The target is a bacterial RidA family protein: MVGEGRVLFVAGQIGWEPDGSWKKLDLVGQFGQALDNVVQVVRAAGGGPEHLASLTIYVTDIEAYRRDHRAVGAVYRAIMGKHFPAMALVAVSALVEPRALVEIQGYALL

The starting nanobody, numbered sequentially along its chain: EVQLVESGGGLVQAGGSLRLSCVASGITSDDFIGAWYRQPPGNERDWVATIGNRGIDYADSVKGRFTVSRDNAKNTLYLQMNSLEPEDTATYYCWDLKYDIWGQGTLVTVSS

Predicted starting complex, target first:
Amino acid sequence: MVGEGRVLFVAGQIGWEPDGSWKKLDLVGQFGQALDNVVQVVRAAGGGPEHLASLTIYVTDIEAYRRDHRAVGAVYRAIMGKHFPAMALVAVSALVEPRALVEIQGYALL
Amino acid sequence: EVQLVESGGGLVQAGGSLRLSCVASGITSDDFIGAWYRQPPGNERDWVATIGNRGIDYADSVKGRFTVSRDNAKNTLYLQMNSLEPEDTATYYCWDLKYDIWGQGTLVTVSS
């Protein structure tokens, strides 16, 4: 993917609510919340999901992701539509926040 | 308080159609990402379809037969089920991502 614009660095977002509280307890819900948190950072900078150029997705339980892969993909498309930045999803042994099942960081071009 | 209430379930013969409704109260319509799940008797809850502001998706087993839609003015999520098969027999639940809440479910029974 090649693009131009001002680069927005989106720090890693976990699946907590915008106020830092926790509602989403499973992977699908946390994924949706984390991705929406990323999109809200881009919106605060004047953009939208179409401006995301790259996402890196960290999960703590790859088997939960494999089990729920289609539901995760559906939530992704509900938020992002047909926009697919350069992406990787990888498992990690832990995230800093113990309740986090997923963390998403990214870059947008505005 | 946010609540989801499903309706429209019942007994239908194979090849028939049903339309399920999920009425949401206490939700602002601009944030709604909704999904349908189903739980066949004695089995785990399976994902069926998801609708959001930017896209709609279906499980492979229902694609082409089921259609999810939403009426924002009524805060209502719909599932139109056509060409029903006995394997579609399940309790159908709606789910809202933002509030992470589930409805009580509505039973669909498809007989041969």

Every structure and outcome here comes from computation, and none is a measurement.

The first mutant changes binder Gly55 to Trp in CDR2 and Asp100 to Thr in CDR3. Gly55 grazes target Arg77 and Ala78, while Asp100 rests against target Lys24. With these mutations, the predicted affinity falls, and the starting design remains the parent sequence. The mutant has no reliable docked position. An indole may be hard to fit where glycine sits beside a helix, but either mutation could be responsible.

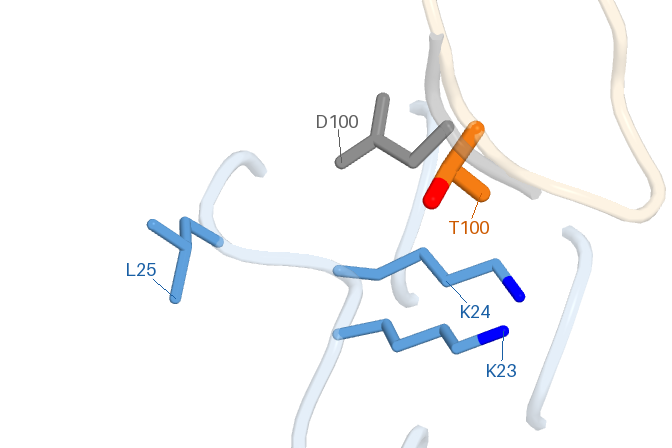
Asp100 to Thr, overlaid on the parent's pose, with the old side chain in gray, the new one in orange and target Lys23, Lys24 and Leu25 in blue. In every panel, a dashed line is a polar contact in that particular model; only those that persist from model to model count as bonds in the text.

Next is binder Leu97 to Val in CDR3. The leucine lies against target Gly29 and Gly32, and its backbone hydrogen-bonds to target Lys24. The result is a predicted loss of affinity, again without a trustworthy pose. Glycines leave a shallow patch on a helix, and the shorter, beta-branched valine probably covers it less well.

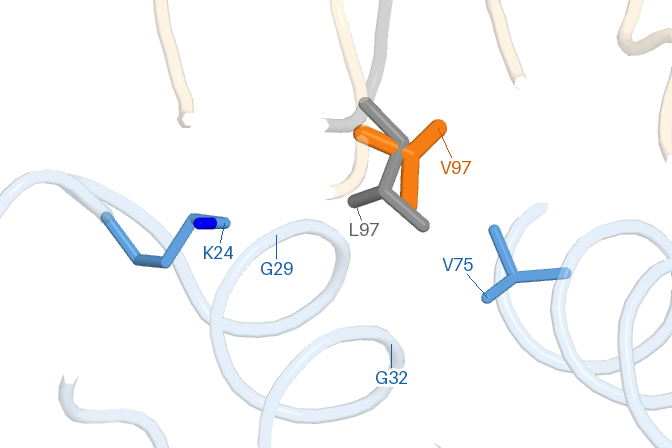
Leu97 to Val beside target Lys24, Gly29, Gly32 and Val75.

Binder Ile33 to Val trims a CDR1 side chain that contacts target Ala78 and Ile79. Against the parent sequence, predicted binding is stronger, so Val33 is carried forward. In this model the valine touches only Ala78. The contacts do not explain the gain, though a smaller hydrophobic group might let the surfaces settle together more easily.

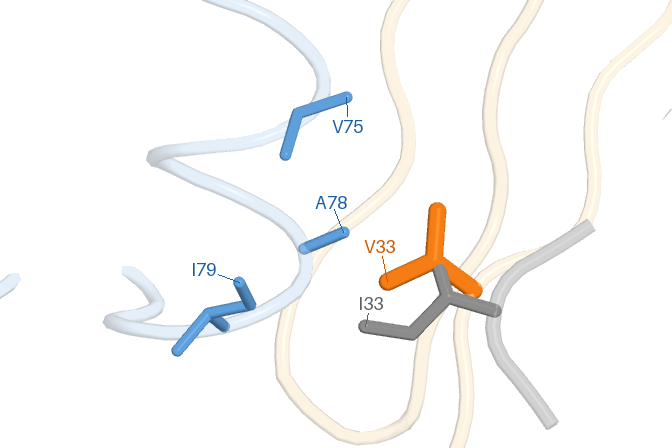
Ile33 to Val near target Val75, Ala78 and Ile79.

The next mutant combines binder Gly34 to Asn with Asp57 to Ser. Gly34 has no consistent contact, while Asp57 touches target Ala74 and forms a salt bridge with target Arg77. With this pair, modelled affinity rises sharply, and both join the parent sequence. Asn34 also makes no regular contact, and Ser57 keeps only Ala74, so the salt bridge appears dispensable. Serine may be cheaper to desolvate than aspartate, or Asn34 may support the binder internally, but the two effects cannot be separated.

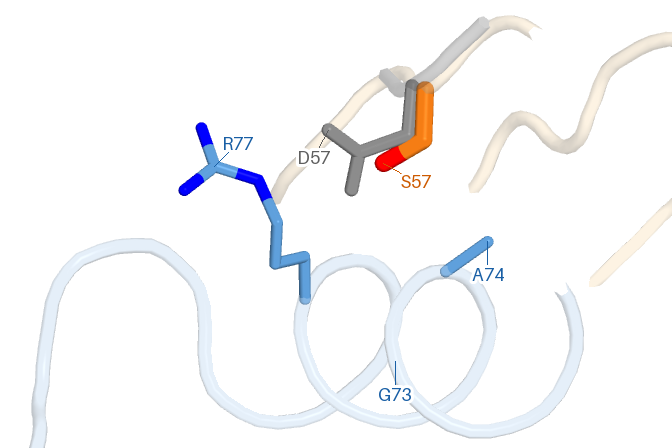
Asp57 to Ser facing target Gly73, Ala74 and Arg77.

Binder Gly55 to Lys revisits the glycine that skims target Arg77 and Ala78. This gives a large predicted loss. Lys55 lies against Arg77, putting two positive charges together. Binder Arg54 loses its backbone hydrogen bond to target Ala78 and its contact with Ile79, and the current parent's salt bridge from binder Asp31 to target Arg43 disappears. Since the Trp55 mutant also fares poorly, the loop may need glycine's small size or flexibility, with repulsion an added cost here.

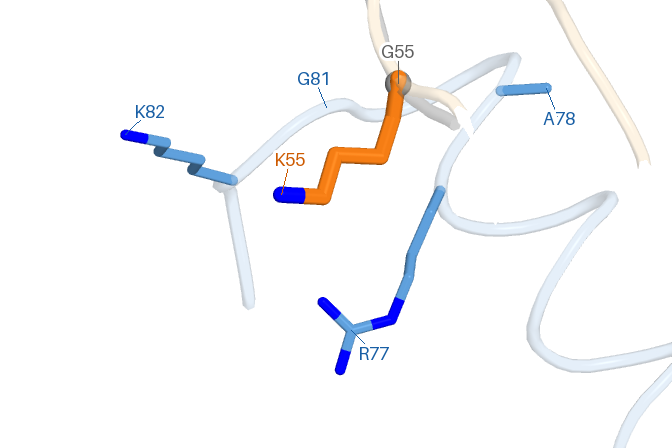
Gly55 to Lys near target Arg77, Ala78, Gly81 and Lys82.

Binder Gly52 to Asn comes together with Arg54 to Ser. Gly52 just reaches target Ala78. Arg54 shares a backbone hydrogen bond with that alanine and lies across target Pro49, Ile79 and Met80, although it is close to the target's like-charged Arg43. Compared with the parent sequence, predicted binding is much weaker, and no dependable pose emerges. Losing arginine's long packing surface and crowding position 52 are both plausible causes.

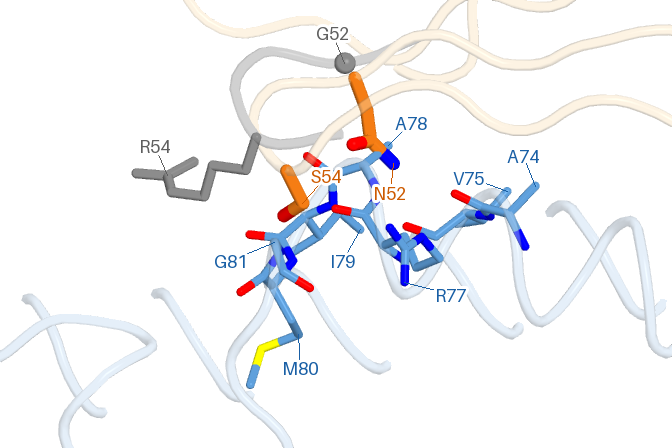
Arg54 to Ser and Gly52 to Asn, overlaid on the parent's pose beside target Ala78, Ile79 and Met80.

Another mutant takes binder Asp31 to Trp and Gly52 to Trp, replacing the salt-bridge partner of target Arg43 and the glycine next to target Ala78. With the two tryptophans, expected affinity drops steeply. The binder cannot be placed with confidence, perhaps because there is too little room for so much bulk against the target's helices.

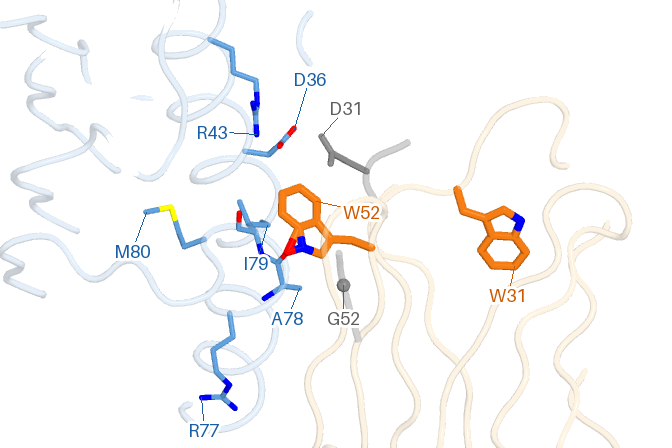
Gly52 to Trp and Asp31 to Trp with target Asp36, Arg43, Ala78 and Ile79.

In CDR3, binder Tyr99 to Leu is paired with Asp100 to Arg. Tyr99 brushes target Lys23, and Asp100 leans on target Lys24. The pair brings a large loss in computed affinity. Leu99 makes no lasting contact, but Arg100 reaches target Leu25, salt-bridges to Glu17 and hydrogen-bonds to Gln33. Binder Lys98 also gains a salt bridge to target Asp36. However, binder Leu97 and Lys98 both lose their backbone hydrogen bonds to Lys24, which suggests that this anchoring is worth more than the new side-chain interactions.

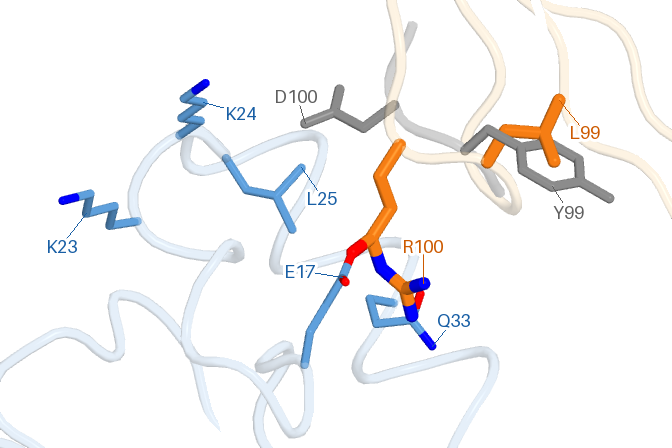
Asp100 to Arg and Tyr99 to Leu among target Glu17, Lys23, Lys24, Leu25 and Gln33.

Binder Gly52 to Ser and Asn53 to Glu alter two residues that lightly touch target Ala78. Relative to the parent sequence, modelled binding is far weaker. Ser52 hydrogen-bonds to the Ala78 backbone, and Glu53 finds no stable partner. Meanwhile binder Arg54 loses its own bond to Ala78, binder Val33 leaves target Ile79, and binder Asp31 parts from target Arg43. The new hydrogen bond may come at the price of shifting the loop.

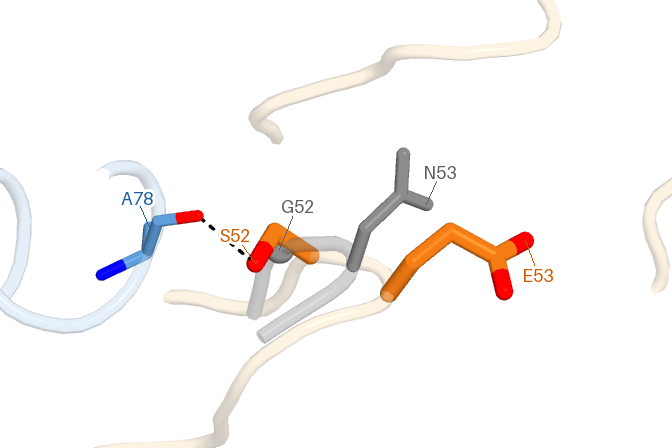
Gly52 to Ser and Asn53 to Glu beside target Ala78.

Binder Thr50 to Leu enlarges a CDR2 residue that sits on target Ala74. The outcome is a large predicted loss. Leu50 keeps Ala74, and both it and binder Leu97 now reach target Val75, but binder Val33 loses target Ile79 and Leu97 loses target Gly29. The bigger side chain may act as a wedge, adding local contact while disturbing the fit elsewhere.

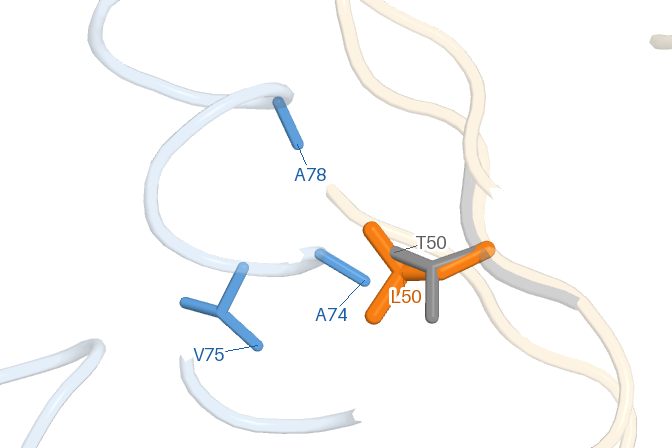
Thr50 to Leu against target Ala74, Val75 and Ala78.

Next, binder Asn53 to Asp accompanies Leu97 to Phe. Asn53 grazes target Ala78, while Leu97 covers target Gly29 and Gly32 and bonds to Lys24. With these mutations, predicted affinity declines. Asp53 stays marginal, and Phe97 keeps the backbone bond but now lies on target Lys24, Gly32 and Gln33. The links from binder Asp31 to target Arg43 and from binder Val33 to target Ile79 are lost. The ring may tilt the binder, although the added negative charge could also matter.

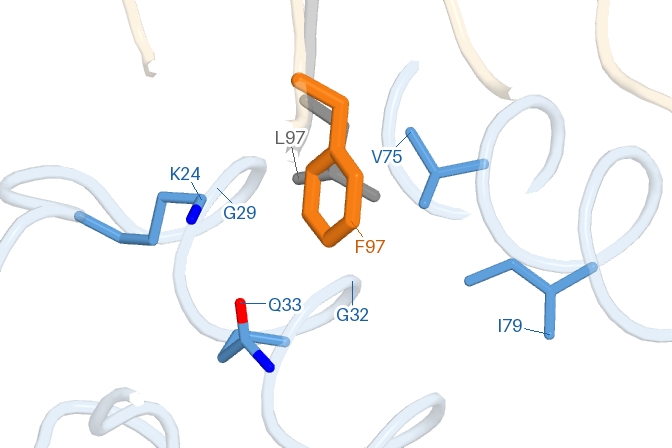
Leu97 to Phe near target Lys24, Gly29, Gly32 and Gln33.

Binder Asn53 to Lys is then tried with Lys98 to Arg. Asn53 has only its glancing contact with target Ala78, and Lys98 bonds through its backbone to target Lys24. This mutant shows a predicted gain and becomes the parent sequence. Lys53 makes a backbone-to-backbone hydrogen bond with Ala78, and Arg98 keeps the Lys24 bond. Binder Phe32 now meets target Asp36 and Ile79, and binder Leu97 trades target Gly29 for Val75, while binder Asp31 loses its salt bridge. Closer seating on the Ala78 helix is a likely reason, but neither mutation can take the credit alone.

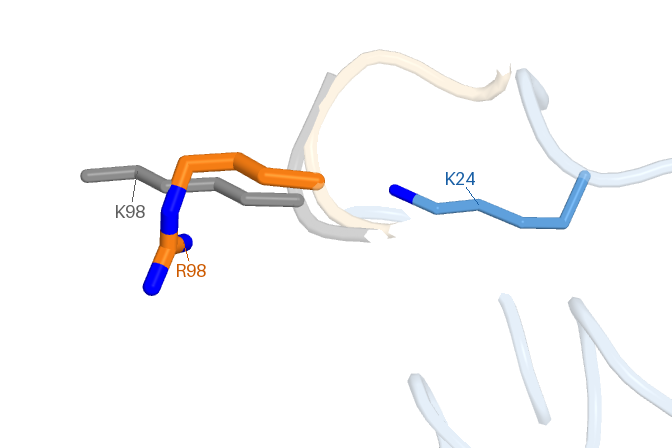
Lys98 to Arg beside target Lys24.

Binder Phe32 to Tyr and Ile51 to Phe change the ring on target Asp36 and Ile79 and a residue that scarcely reaches target Ala78. Against the new parent sequence, expected binding is much weaker. Neither new residue holds a contact, and binder Val33, Lys53 and Leu97 lose their interactions with target Ile79, Ala78 and Val75, respectively. The hydroxyl may be poorly accommodated, or Phe51 may distort the base of CDR2.

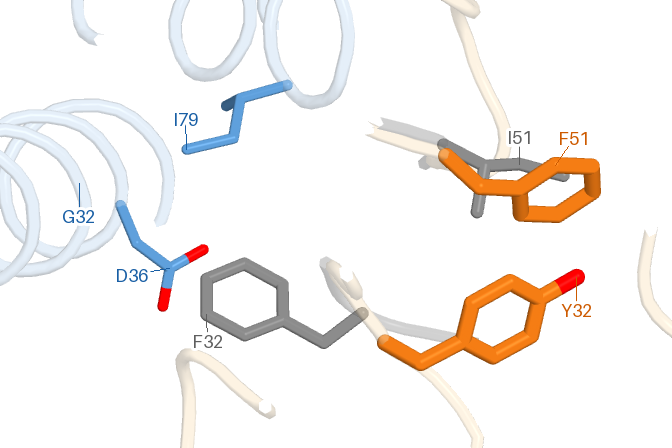
Phe32 to Tyr and Ile51 to Phe with target Gly32, Asp36 and Ile79.

Binder Arg98 to Asn changes a residue whose contact is a backbone hydrogen bond to target Lys24. With asparagine here, computed affinity falls a long way. That bond survives, binder Arg54 gains one to the target Ile79 backbone, and binder Leu97 regains target Gly29. But binder Phe32 loses its packing and Lys53 its bond to target Ala78. This single mutation shows that the side chain at 98 matters to the prediction, perhaps by influencing how the whole binder sits, since its local contacts offer no explanation.

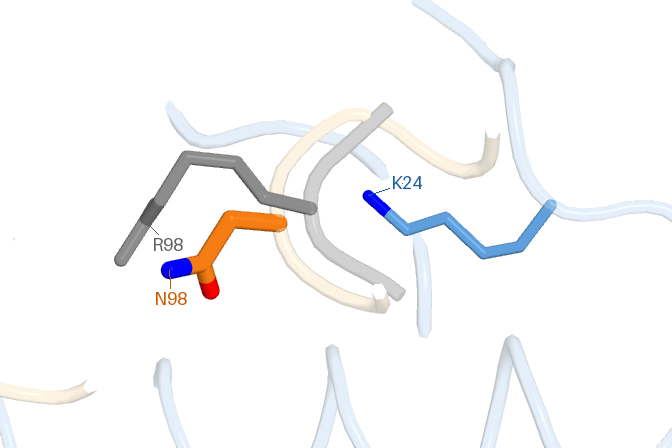
Arg98 to Asn next to target Lys24.

Binder Ser57 to Phe is combined with Arg98 to Gln, at positions that contact target Ala74 and Lys24, respectively. The result is a large predicted loss, with no convincing docked arrangement. Phenylalanine may crowd the helix, and glutamine may share asparagine's shortcoming at 98.

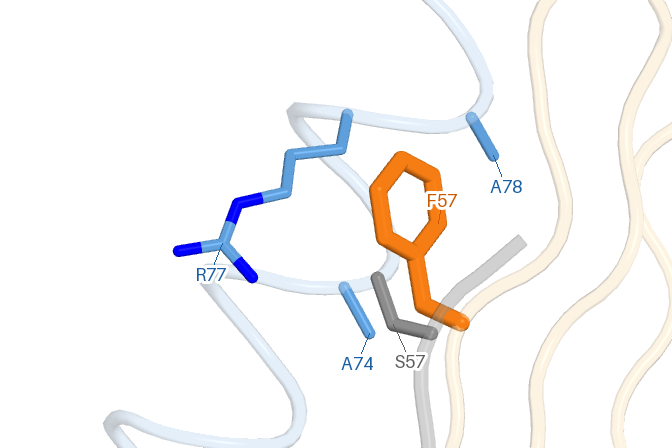
Ser57 to Phe facing target Ala74, Arg77 and Ala78.

Binder Arg54 to Lys comes with Leu97 to Glu. In this parent, Arg54 spans target Pro49, Ile79 and Met80, bonds to the Ala78 backbone and salt-bridges to Glu50. Leu97 touches target Gly32 and Val75 and bonds to Lys24. Next to the parent sequence, predicted binding is far weaker, and the pose is uncertain. A carboxylate on a nonpolar patch is probably costly, and lysine may not reproduce the packing of arginine's flat guanidinium group.

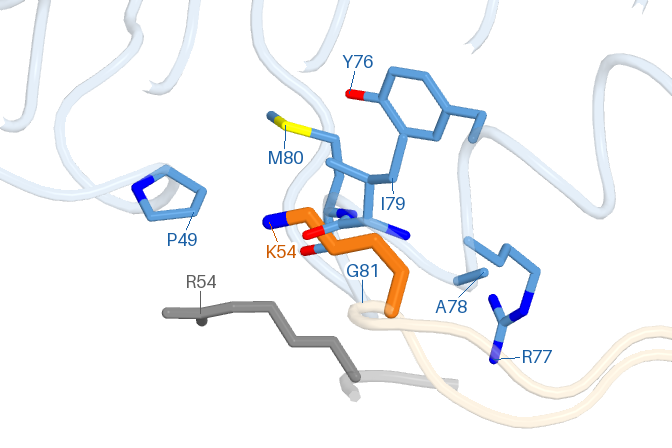
Arg54 to Lys, overlaid on the parent's pose near target Pro49, Ala78, Ile79 and Met80.

Binder Lys53 to Arg and Leu97 to Gly replace a backbone partner of target Ala78 and the side chain lying on target Gly32 and Val75. With both mutations, modelled affinity drops heavily, and no reliable complex is obtained. Glycine removes hydrophobic packing and loosens the loop, making it the likelier cause, though it is not tested alone.

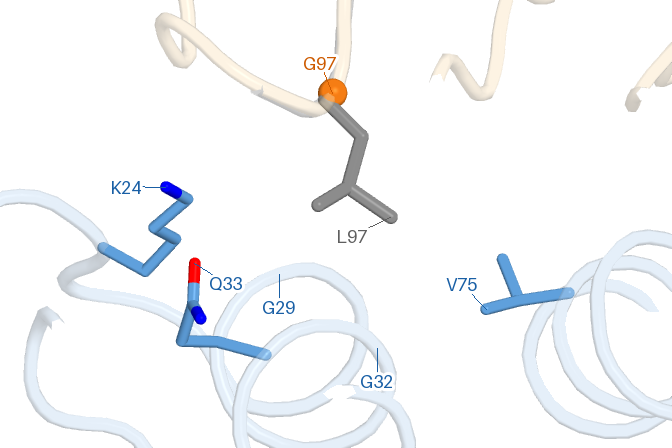
Leu97 to Gly, overlaid on the parent's pose by target Lys24, Gly29, Gly32 and Val75.

Binder Lys53 to Met and Arg98 to Lys change residues whose backbones bond to target Ala78 and Lys24, respectively. This mutant gives a predicted loss. Lys98 retains its bond, but Met53 only brushes Ala78, and binder Leu97 moves from target Val75 back to Gly29. This partly undoes the seating seen with Lys53 and Arg98 together, which may account for the decline.

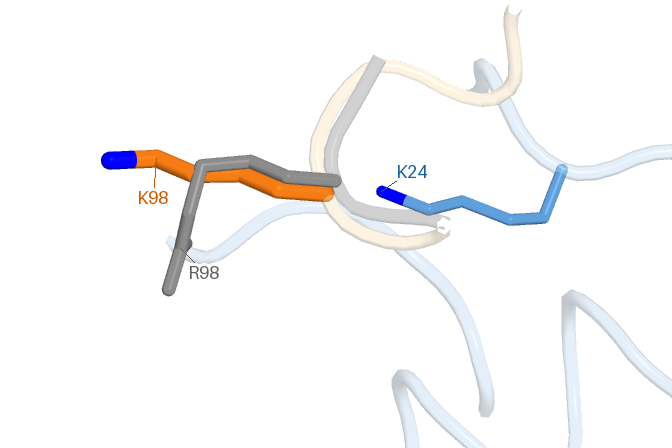
Arg98 to Lys alongside target Lys24.

The best design overall carries Ile33 to Val, Gly34 to Asn, Asn53 to Lys, Asp57 to Ser and Lys98 to Arg. Its interface is confidently modelled, and it is predicted to bind far better than the starting nanobody.

Its sequence is: EVQLVESGGGLVQAGGSLRLSCVASGITSDDFVNAWYRQPPGNERDWVATIGKRGISYADSVKGRFTVSRDNAKNTLYLQMNSLEPEDTATYYCWDLRYDIWGQGTLVTVSS

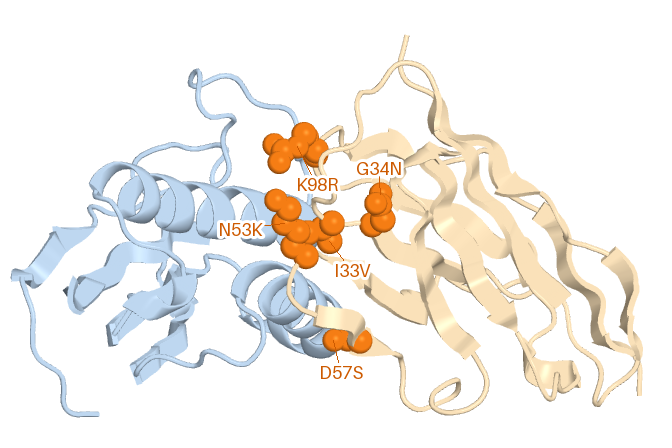
The final complex, with the target in pale blue, the binder in pale orange and the side chains that differ from the start as orange spheres.

For this target, the predictions favor a close fit along its helix from Arg70 to Met80, secured by backbone hydrogen bonds from binder residues 53 and 54 to target Ala78, and from binder residues 97 and 98 to Lys24 in a target loop. The helix presents alanines, which seem to suit compact binder residues such as Val33, Thr50 and Ser57, with glycine at 52 and 55. Larger groups surround them: binder Phe32 on target Asp36 and Ile79, binder Trp47 on target Arg70, Ala71 and Ala74, and binder Trp95 on target Val28 and Gly29. Binder Asp60 adds a salt bridge to target Arg70, although neither it nor these tryptophans is tested by mutation.

The predictions also favor leucine at binder position 97 and the long, basic side chains of Lys53, Arg54 and Arg98, with Leu97 and Arg98 supported by single mutations. They disfavor extra bulk at 50 and 55 and, on the weaker evidence of paired mutations, at 52 and 57. Above all, avoid trading the backbone hydrogen bonds for new side-chain contacts, because mutants that do so are predicted to bind much more weakly.